The target is a cupin domain-containing protein from Bacteroidota, possibly a single domain of it, and the binder is a nanobody. Every structure here comes from a model, and every effect on binding is predicted from those structures rather than measured.

Target sequence: MYESSRVKEGGPALHTHFDQDEMWYVLEGEFLIKVGDVIHQAKAGDTVFGPRNVPHCFAKIGKGDGRLLMTFQPAGKMEAFFQKVSEGALKTMSEAEQDKFREEHGFKRVGPPINQLKK

Starting nanobody: QVQLVESGGGSVQAGGSLRLSCAASGVTFSDFNTGWFRQAPGKQREFVAAIIRIGGGKYYADSVKGRFTITRDNAKNTMYLQMDSLKPEDTAVYYCNAASFDSSRRYYNYWGQGTQVTVSS

Computed backbone of the complex, before any changes:
């Protein structure tokens, strides 16, 4: 399973998947990608691997738009998660409801986004 | 041993066509996300086109969409880039790339050595 993203600035909070490995394949732009305690600076053609049960996140850096592909293996419930988010599911949820929703789809938030880690 | 070998580069005039090939050995391309990237002198490496392992979806940089076509022949373990309506801005070294991870959660990112494409006015 994969998910394509165009990203202008920022990125998700630090999270971990229970049963899925993740790989980022950077097509355009530059990203910081945190895996465990290591922060990778990734650009066009770079890949970064995020094993299950290891906290990870990413953020777009630099000017212009970014484009990256996220691959999940096995896919699990990630297609359902992204579909429901694209339909606005999170907009009607409290933070606690959002956390339960993520856990129902096989992952949990475990820390802040990269930009808050640097602050 | 894993090798990605590009061929088909060369010099052409603007408006011309070239077809690049990337032959792989030591890996099966259909198990990988595969793509073409390019680098012009003094510039950062940039994305050209990719084929995704699962589903075989194709992606193109906005600057080449409609002019370039990426394909993959799994029987020959070879990826191609058909480049039509070439412009001087397409002048670069073109690199073949293959990236994946296996069931043992080992991750792989392989690059070819590159092939030069030169487009003159």
């Amino acid at each position: 399973m994969y998910e394509s993203s165009r990203v202008k600035e920022g990125g998700p909070a630090l999270h971990t998947h229970f049963d899925q490995d993740e790989m980022w394949y950077v097509l355009e732009g530059e990203f910081l990608i945190k895996v465990g305690d290591v922060i990778h600076q990734a650009k066009a053609g770079d890949t970064v691997f995020g094993p299950r049960n290891v906290p990870h996140c990413f953020a777009k850096i630099g000017k212009g738009d970014g484009r990256l592909l996220m691959t999940f293996q096995p896919a699990g419930k990630m297609e359902a998660f992204f579909q429901k988010v694209s339909e606005g599911a999170l907009k009607t949820m409290s933070e606690a409801e959002q956390d339960k929703f993520r856990e129902e789809h096989g992952f949990k938030r475990v820390g802040p986004p990269i930009n808050q880690l640097k602050k | 041993q894993v090798q990605l070998v590009e061929s088909g580069g060369g010099s052409v005039q603007a408006g011309g066509s070239l077809r690049l090939s990337c032959a792989a050995s030591g890996v099966t391309f259909s198990d990988f996300n595969t793509g073409w990237f390019r680098q012009a002198p003094g510039k950062q490496r940039e994305f050209v086109a990719a084929i995704i392992r699962i589903g075989g979806g194709k992606y193109y940089a906005d600057s080449v969409k409609g002019r370039f076509t990426i394909t993959r022949d799994n029987a020959k373990n070879t990826m191609y880039l058909q480049m039509d309506s070439l412009k001087p801005e397409d002048t670069a070294v073109y690199y073949c790339n293959a990236a994946s991870f296996d069931s043992s959660r080992r991750y792989y990112n392989y690059w070819g050595q590159g092939t030069q494409v030169t487009v003159s006015s």

Residues are numbered sequentially along each chain, not by an antibody scheme. The nanobody starts against a surface made mostly of strands. Its CDR3 loop covers the target's Met23, Thr47 and Phe49, while CDR2 reaches the target's Tyr2, Arg67 and Leu69. Binder residues Asn33, Phe37 and Asn97 gather around the target's Tyr25. Each step mutates the parent, meaning the best nanobody so far, and is compared with it.

## Step 1: position 108

Tyr108 in CDR3 has no lasting contact with the target. What does glutamine do in its place?

Prediction: The variant ranks lower and has no reliable pose. Contacts do not explain this, though the ring may help support the loop.

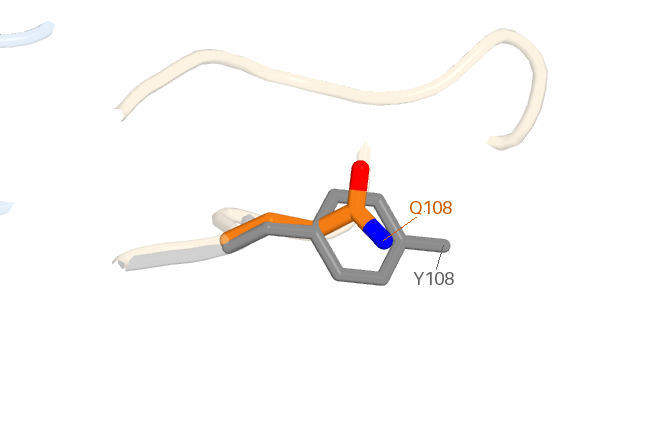
Glutamine in place of Tyr108, with no target residue near enough to draw; close-ups show old side chains gray, new ones orange and target residues blue. In every panel, a dashed line is a polar contact in that particular model; the description keeps to bonds found in a majority of the models.

## Step 2: positions 59 and 107

Tyr59 in CDR2 lies against the target's Tyr2, Ser4, Arg67 and Leu69. Tyr107 in CDR3 touches the target's Thr47 and Phe49, hydrogen-bonding to the Thr47 backbone. What happens with valine in place of Tyr59 and glycine in place of Tyr107?

Prediction: Binding is predicted to be worse, and the model cannot place the nanobody confidently. Removing two rings probably costs packing, but their shares cannot be separated.

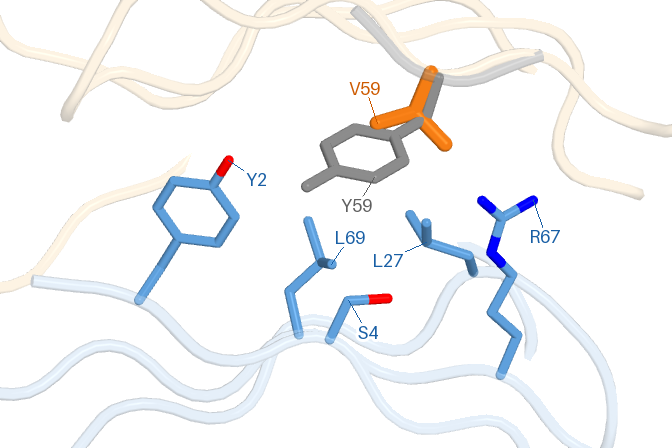
Valine in place of Tyr59, overlaid on the parent's pose near the target's Tyr2, Ser4, Arg67 and Leu69.

## Step 3: positions 59, 100 and 105

In CDR3, Ser100 grazes the target's Met23, and Arg105 rests on its Asp21 and Phe49. How does threonine in place of each fare, together with leucine in place of the well-packed Tyr59?

Prediction: This variant comes out behind, with an uncertain pose. Both variants lacking Tyr59 fall back, hinting that its ring matters, although neither tests it alone.

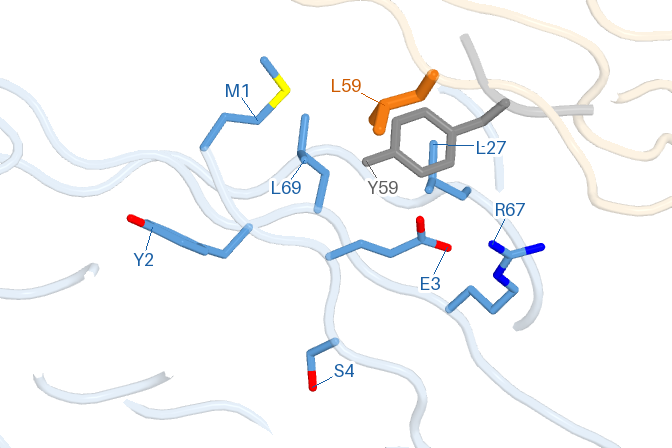
Leucine in place of Tyr59, near the target's Tyr2, Ser4, Arg67 and Leu69.

## Step 4: positions 54 and 107

Ile54 in CDR2 only brushes the target's Met1 and Tyr2, while Tyr107 sits on the target's Thr47 and Phe49. What follows from methionine in place of Ile54 and arginine in place of Tyr107?

Prediction: The design is predicted to bind far better and becomes the parent. The pose shifts, bringing Arg107 against the target's His40 and Val48, while Met54 makes no steady contact. The binder's Asn33 gains a hydrogen bond to the target's Thr47, and Arg53 loses its bond to the target's Gln73. Arginine's long, charged side chain may suit this patch near the target's Asp46, though the two mutations arrive together.

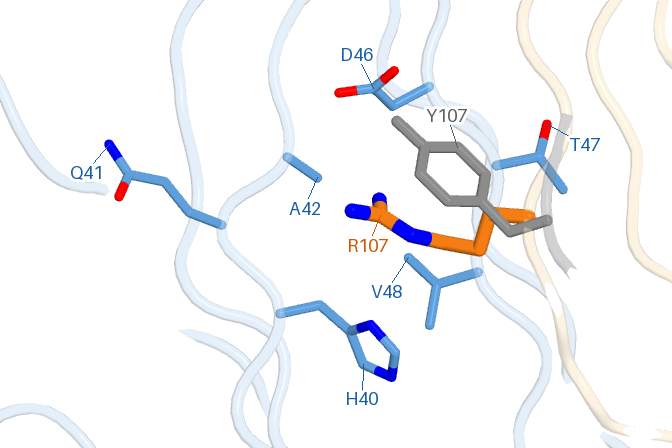
Arginine in place of Tyr107, with the old binder overlaid on the new pose, near the target's His40, Asp46 and Val48.

## Step 5: positions 33, 105 and 107

Asn33 in CDR1 now touches the target's Met23 and Tyr25 and bonds to its Thr47. Arg105 meets the target's Phe49 and Pro51, and Arg107 its His40 and Val48. What about arginine in place of Asn33, asparagine in place of Arg105 and isoleucine in place of Arg107?

Prediction: The modelled interaction gets much weaker. In a shifted pose, Arg33 reaches the target's Tyr2 and bonds to its Thr71, while Asn105 and Ile107 touch only the target's Phe49. These contacts apparently cannot make up for leaving His40, Thr47 and Val48.

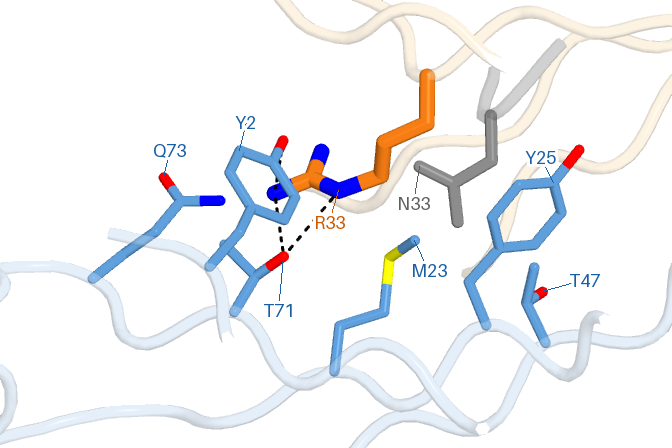
Arginine in place of Asn33, among the target's Tyr2, Met23, Tyr25 and Thr71.

## Step 6: position 107

Arg107 lies along the target's His40 and Val48. How does phenylalanine in its place compare, with nothing else changed?

Prediction: It ranks far lower. The ring settles on the target's Met23, Thr47 and Phe49, and the nanobody shifts, recovering some starting contacts but losing the bond from Asn33 to the target's Thr47. This single mutation suggests that arginine helps hold the favored pose.

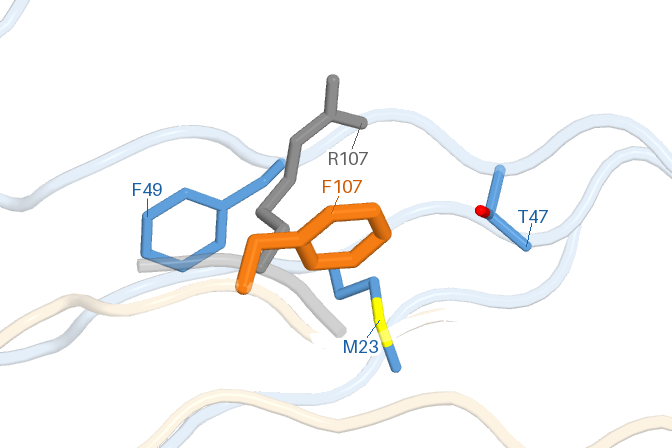
Phenylalanine in place of Arg107, with the old binder overlaid on the new pose, beside the target's Met23, Thr47 and Phe49.

## Step 7: positions 56, 57 and 101

In CDR2, Gly56 skims the target's Tyr2, and Gly57 bonds to it through the backbone. Phe101 in CDR3 covers the target's Met23, Thr47 and Phe49. What comes of serine in place of Gly56 and leucine in place of both Gly57 and Phe101?

Prediction: The variant is predicted to bind more weakly. Ser56 finds no steady partner, Leu57 leans on the target's Tyr2, and Leu101 touches its Val48 and Phe49. Leaving Met23 and Thr47 may contribute, but three mutations blur the cause.

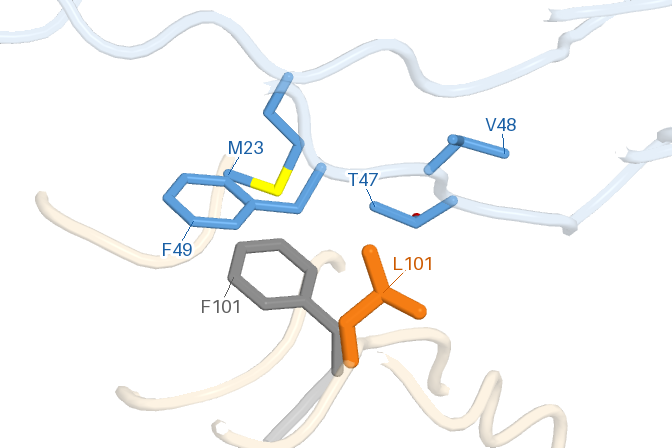
Leucine in place of Phe101, near the target's Met23, Thr47, Val48 and Phe49.

## Step 8: position 35

Gly35 in CDR1 makes only glancing contact with the target's Tyr25. What is the effect of tyrosine in place of Gly35?

Prediction: The design falls far behind, and no dependable pose emerges. There may be no room for a large ring so near the target's own tyrosine.

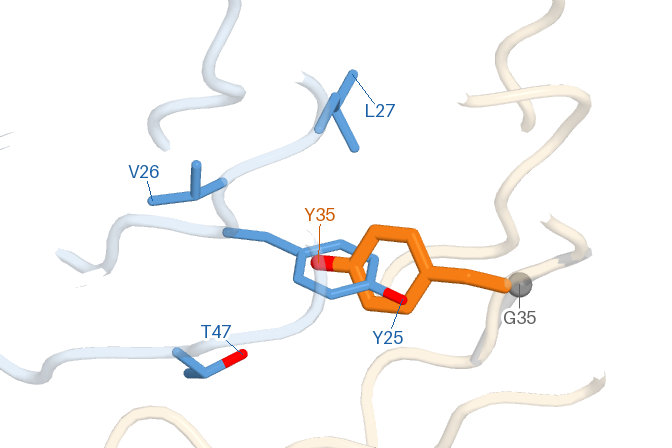
Tyrosine in place of Gly35, overlaid on the parent's pose near the target's Tyr25, Leu27 and Thr47.

## Step 9: position 109

Asn109 in CDR3 hydrogen-bonds to the target's Asp46 and the backbone of its Gly45. What happens with valine in place of Asn109?

Prediction: The variant ranks higher and becomes the parent. Val109 hardly touches either residue, but the binder's Asn97 now bonds to the Gly45 backbone, Phe37 meets Gly45, and Ile52 meets the target's Tyr25. Giving up one residue's hydrogen bonds may let others settle more favorably.

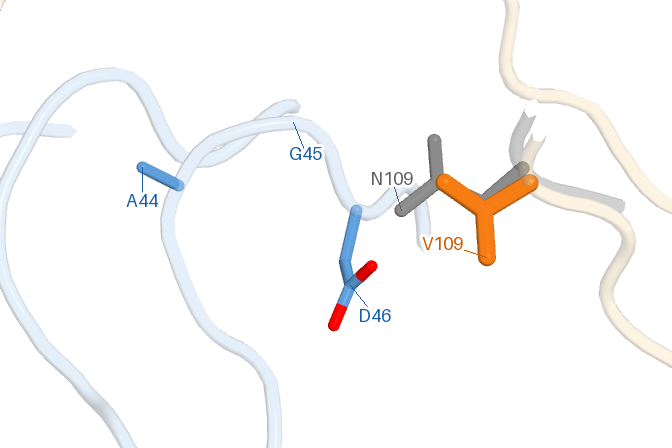
Valine in place of Asn109, beside the target's Ala44, Gly45 and Asp46.

## Step 10: position 101

Phe101 still spans the target's Met23, Thr47 and Phe49. What does leucine in its place do alone?

Prediction: The design is predicted to bind far worse. Leu101 trades Met23 and Thr47 for the target's Val48, and the binder's Arg107 loses its hydrogen bond and packing with the target's His40. Leucine is hydrophobic too, but a broad, flat ring probably covers this surface better and steadies the loop.

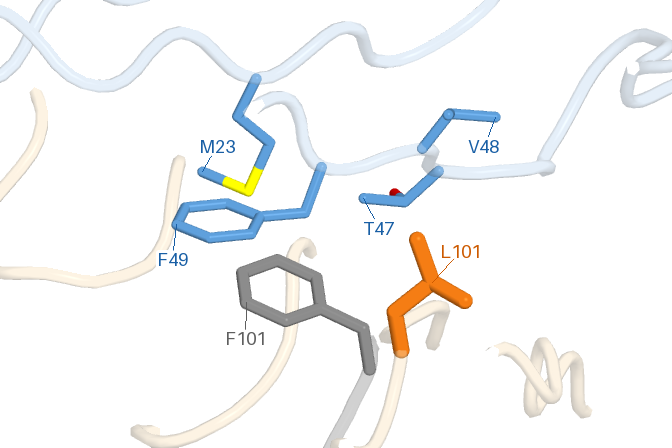
Leucine alone in place of Phe101, near the target's Met23, Thr47, Val48 and Phe49.

## Step 11: positions 101 and 102

Next to Phe101 and its three target partners, Asp102 has no regular contact. How does leucine in place of Phe101 fare alongside serine in place of Asp102?

Prediction: The modelled interaction gets weaker. Ser102 remains unengaged, and Leu101 keeps the target's Met23 and Thr47 but misses its Phe49. The binder's Arg105 also leaves the target's Phe49 and Pro51. Again, leucine seems unable to span what the ring does.

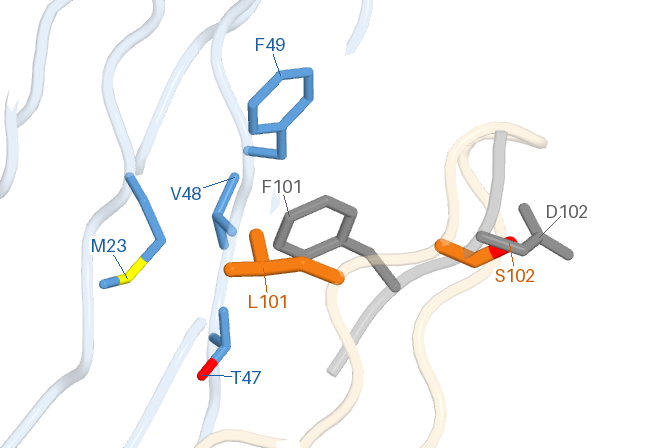
Leucine in place of Phe101 and serine in place of Asp102, with the target's Met23, Thr47 and Phe49.

## Step 12: positions 57, 99 and 102

Gly57 now just grazes the target's Tyr2, Ala99 in CDR3 rests on the target's Asp46, and Asp102 lacks a steady partner. What about isoleucine in place of Gly57 and serine in place of both Ala99 and Asp102?

Prediction: The variant comes out ahead, and all three mutations carry forward. Ile57 packs against Tyr2, while Ser99 keeps Asp46 and bonds to the target's Thr47 and Gly45 backbone. Ser102 stays unengaged. The binder's Ser104 takes over the target's Phe49 and Pro51 from Arg105, and its backbone bonds to the target's His40. Added packing and a well-placed hydroxyl plausibly help, though no mutation is isolated.

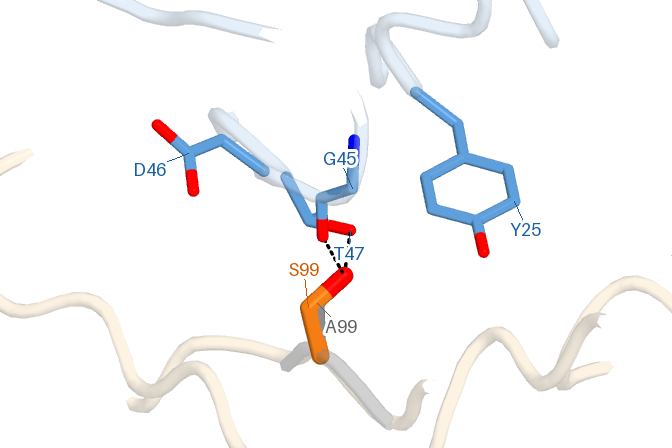
Serine in place of Ala99, beside the target's Gly45, Asp46 and Thr47.

## Step 13: positions 33 and 104

Asn33 bonds to the target's Thr47, and Ser104 contacts the target's His40, Phe49 and Pro51. What follows from aspartate in place of Asn33 and lysine in place of Ser104?

Prediction: Much weaker binding is expected. Asp33 still touches the target's Met23 and Tyr25 but loses the Thr47 bond, perhaps because aspartate lacks asparagine's hydrogen-donating amide. Lys104 holds none of serine's contacts. Either loss could matter.

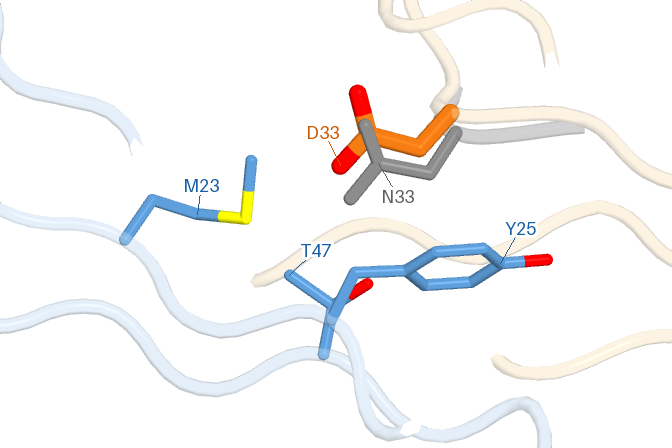
Aspartate in place of Asn33, near the target's Met23, Tyr25 and Thr47.

## Step 14: positions 57, 104 and 107

Ile57 touches the target's Tyr2, and Ser104 its His40, Phe49 and Pro51. Arg107 meets the target's Val48, bonds to its His40 and forms a salt bridge with its Asp46. How do valine in place of Ile57, asparagine in place of Ser104 and phenylalanine in place of Arg107 compare?

Prediction: The design ranks lower. Val57 and Asn104 lose steady contact, and Phe107 merely brushes the target's His40 and Thr47. Phenylalanine cannot supply arginine's hydrogen bond or charge, which likely explains part of the decline.

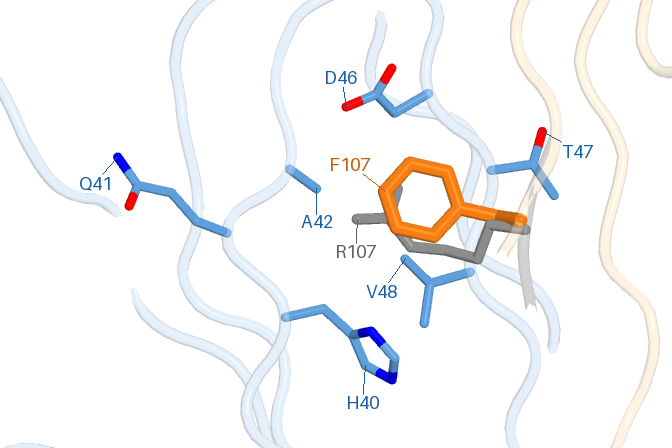
Phenylalanine in place of Arg107, near the target's His40, Asp46, Thr47 and Val48.

## Step 15: positions 99, 100 and 109

Ser99 bonds to the target's Gly45 and Thr47. Ser100 lightly touches the target's Thr47, and Val109 its Gly45 and Asp46. What happens with proline in place of Ser99, arginine in place of Ser100 and isoleucine in place of Val109?

Prediction: The variant lands far behind. Pro99 touches Thr47 without bonding, Arg100 has no steady partner, and Ile109 meets Asp46. The pose shifts, and the binder's Asn33 loses its Thr47 bond too. Proline has no hydroxyl and constrains the backbone, making it a plausible but unproven cause.

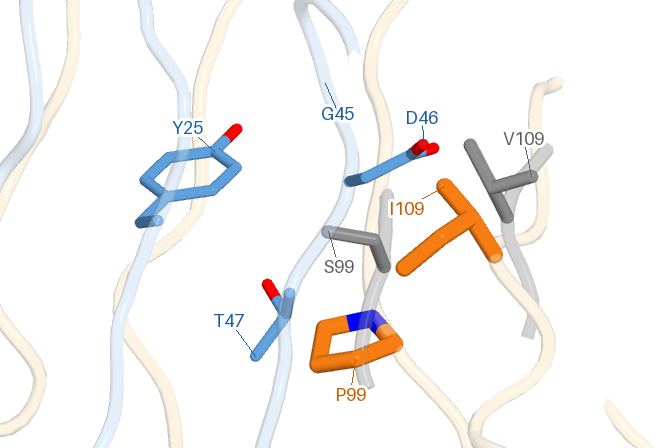
Proline in place of Ser99 and isoleucine in place of Val109, near the target's Gly45, Asp46 and Thr47.

## Step 16: positions 57 and 99

Ile57 rests on the target's Tyr2, and Ser99 nestles against the target's Gly45, Asp46 and Thr47. What comes of valine in place of Ile57 and tyrosine in place of Ser99?

Prediction: Binding is predicted to be far worse, with no trustworthy pose. Tyrosine keeps a hydroxyl, but on a ring probably too bulky for this spot. The shorter valine may also contribute.

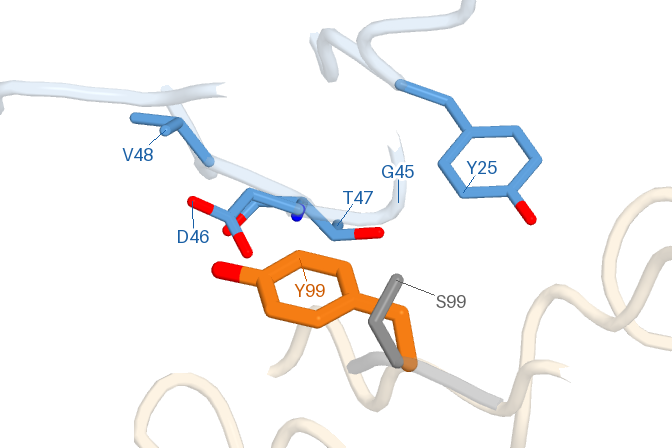
Tyrosine in place of Ser99, overlaid on the parent's pose near the target's Tyr25, Gly45, Asp46 and Thr47.

## What this target favors

The best design comes from step 12. It carries Met54, Ile57, Ser99, Ser102, Arg107 and Val109, has a confidently modelled interface, and is predicted to bind far better than the start.

Final nanobody: QVQLVESGGGSVQAGGSLRLSCAASGVTFSDFNTGWFRQAPGKQREFVAAIIRMGGIKYYADSVKGRFTITRDNAKNTMYLQMDSLKPEDTAVYYCNASSFSSSRRRYVYWGQGTQVTVSS

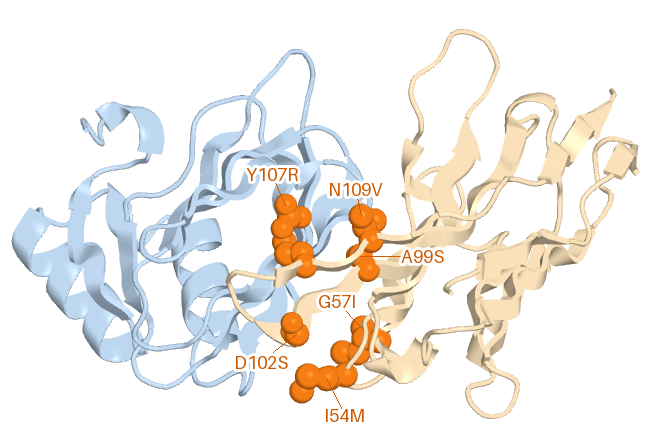
The final complex, with the target pale blue, the binder pale orange and side chains that differ from the start as orange spheres.

Single mutations give the clearest advice. The predictions favor an aromatic ring at binder position 101, across the target's Met23, Thr47 and Phe49, and arginine at 107, reaching the target's His40, Asp46 and Val48. They also prefer valine to asparagine at 109.

Combined mutations suggest, less firmly, small polar side chains in the binder: Asn33 and Ser99 bonding to the target's Thr47, and Ser104 beside its His40 and Phe49. In CDR2, the predictions lean toward hydrophobic Ile57 against the target's Tyr2 and toward Tyr59, which bonds to the target's Ser4 and Arg67.

They disfavor leucine at binder position 101, phenylalanine at 107, a bulky ring at 35 and, less certainly, charge at 33 or proline or tyrosine at 99. Even a residue without steady target contact can matter to the prediction, as glutamine in place of Tyr108 shows.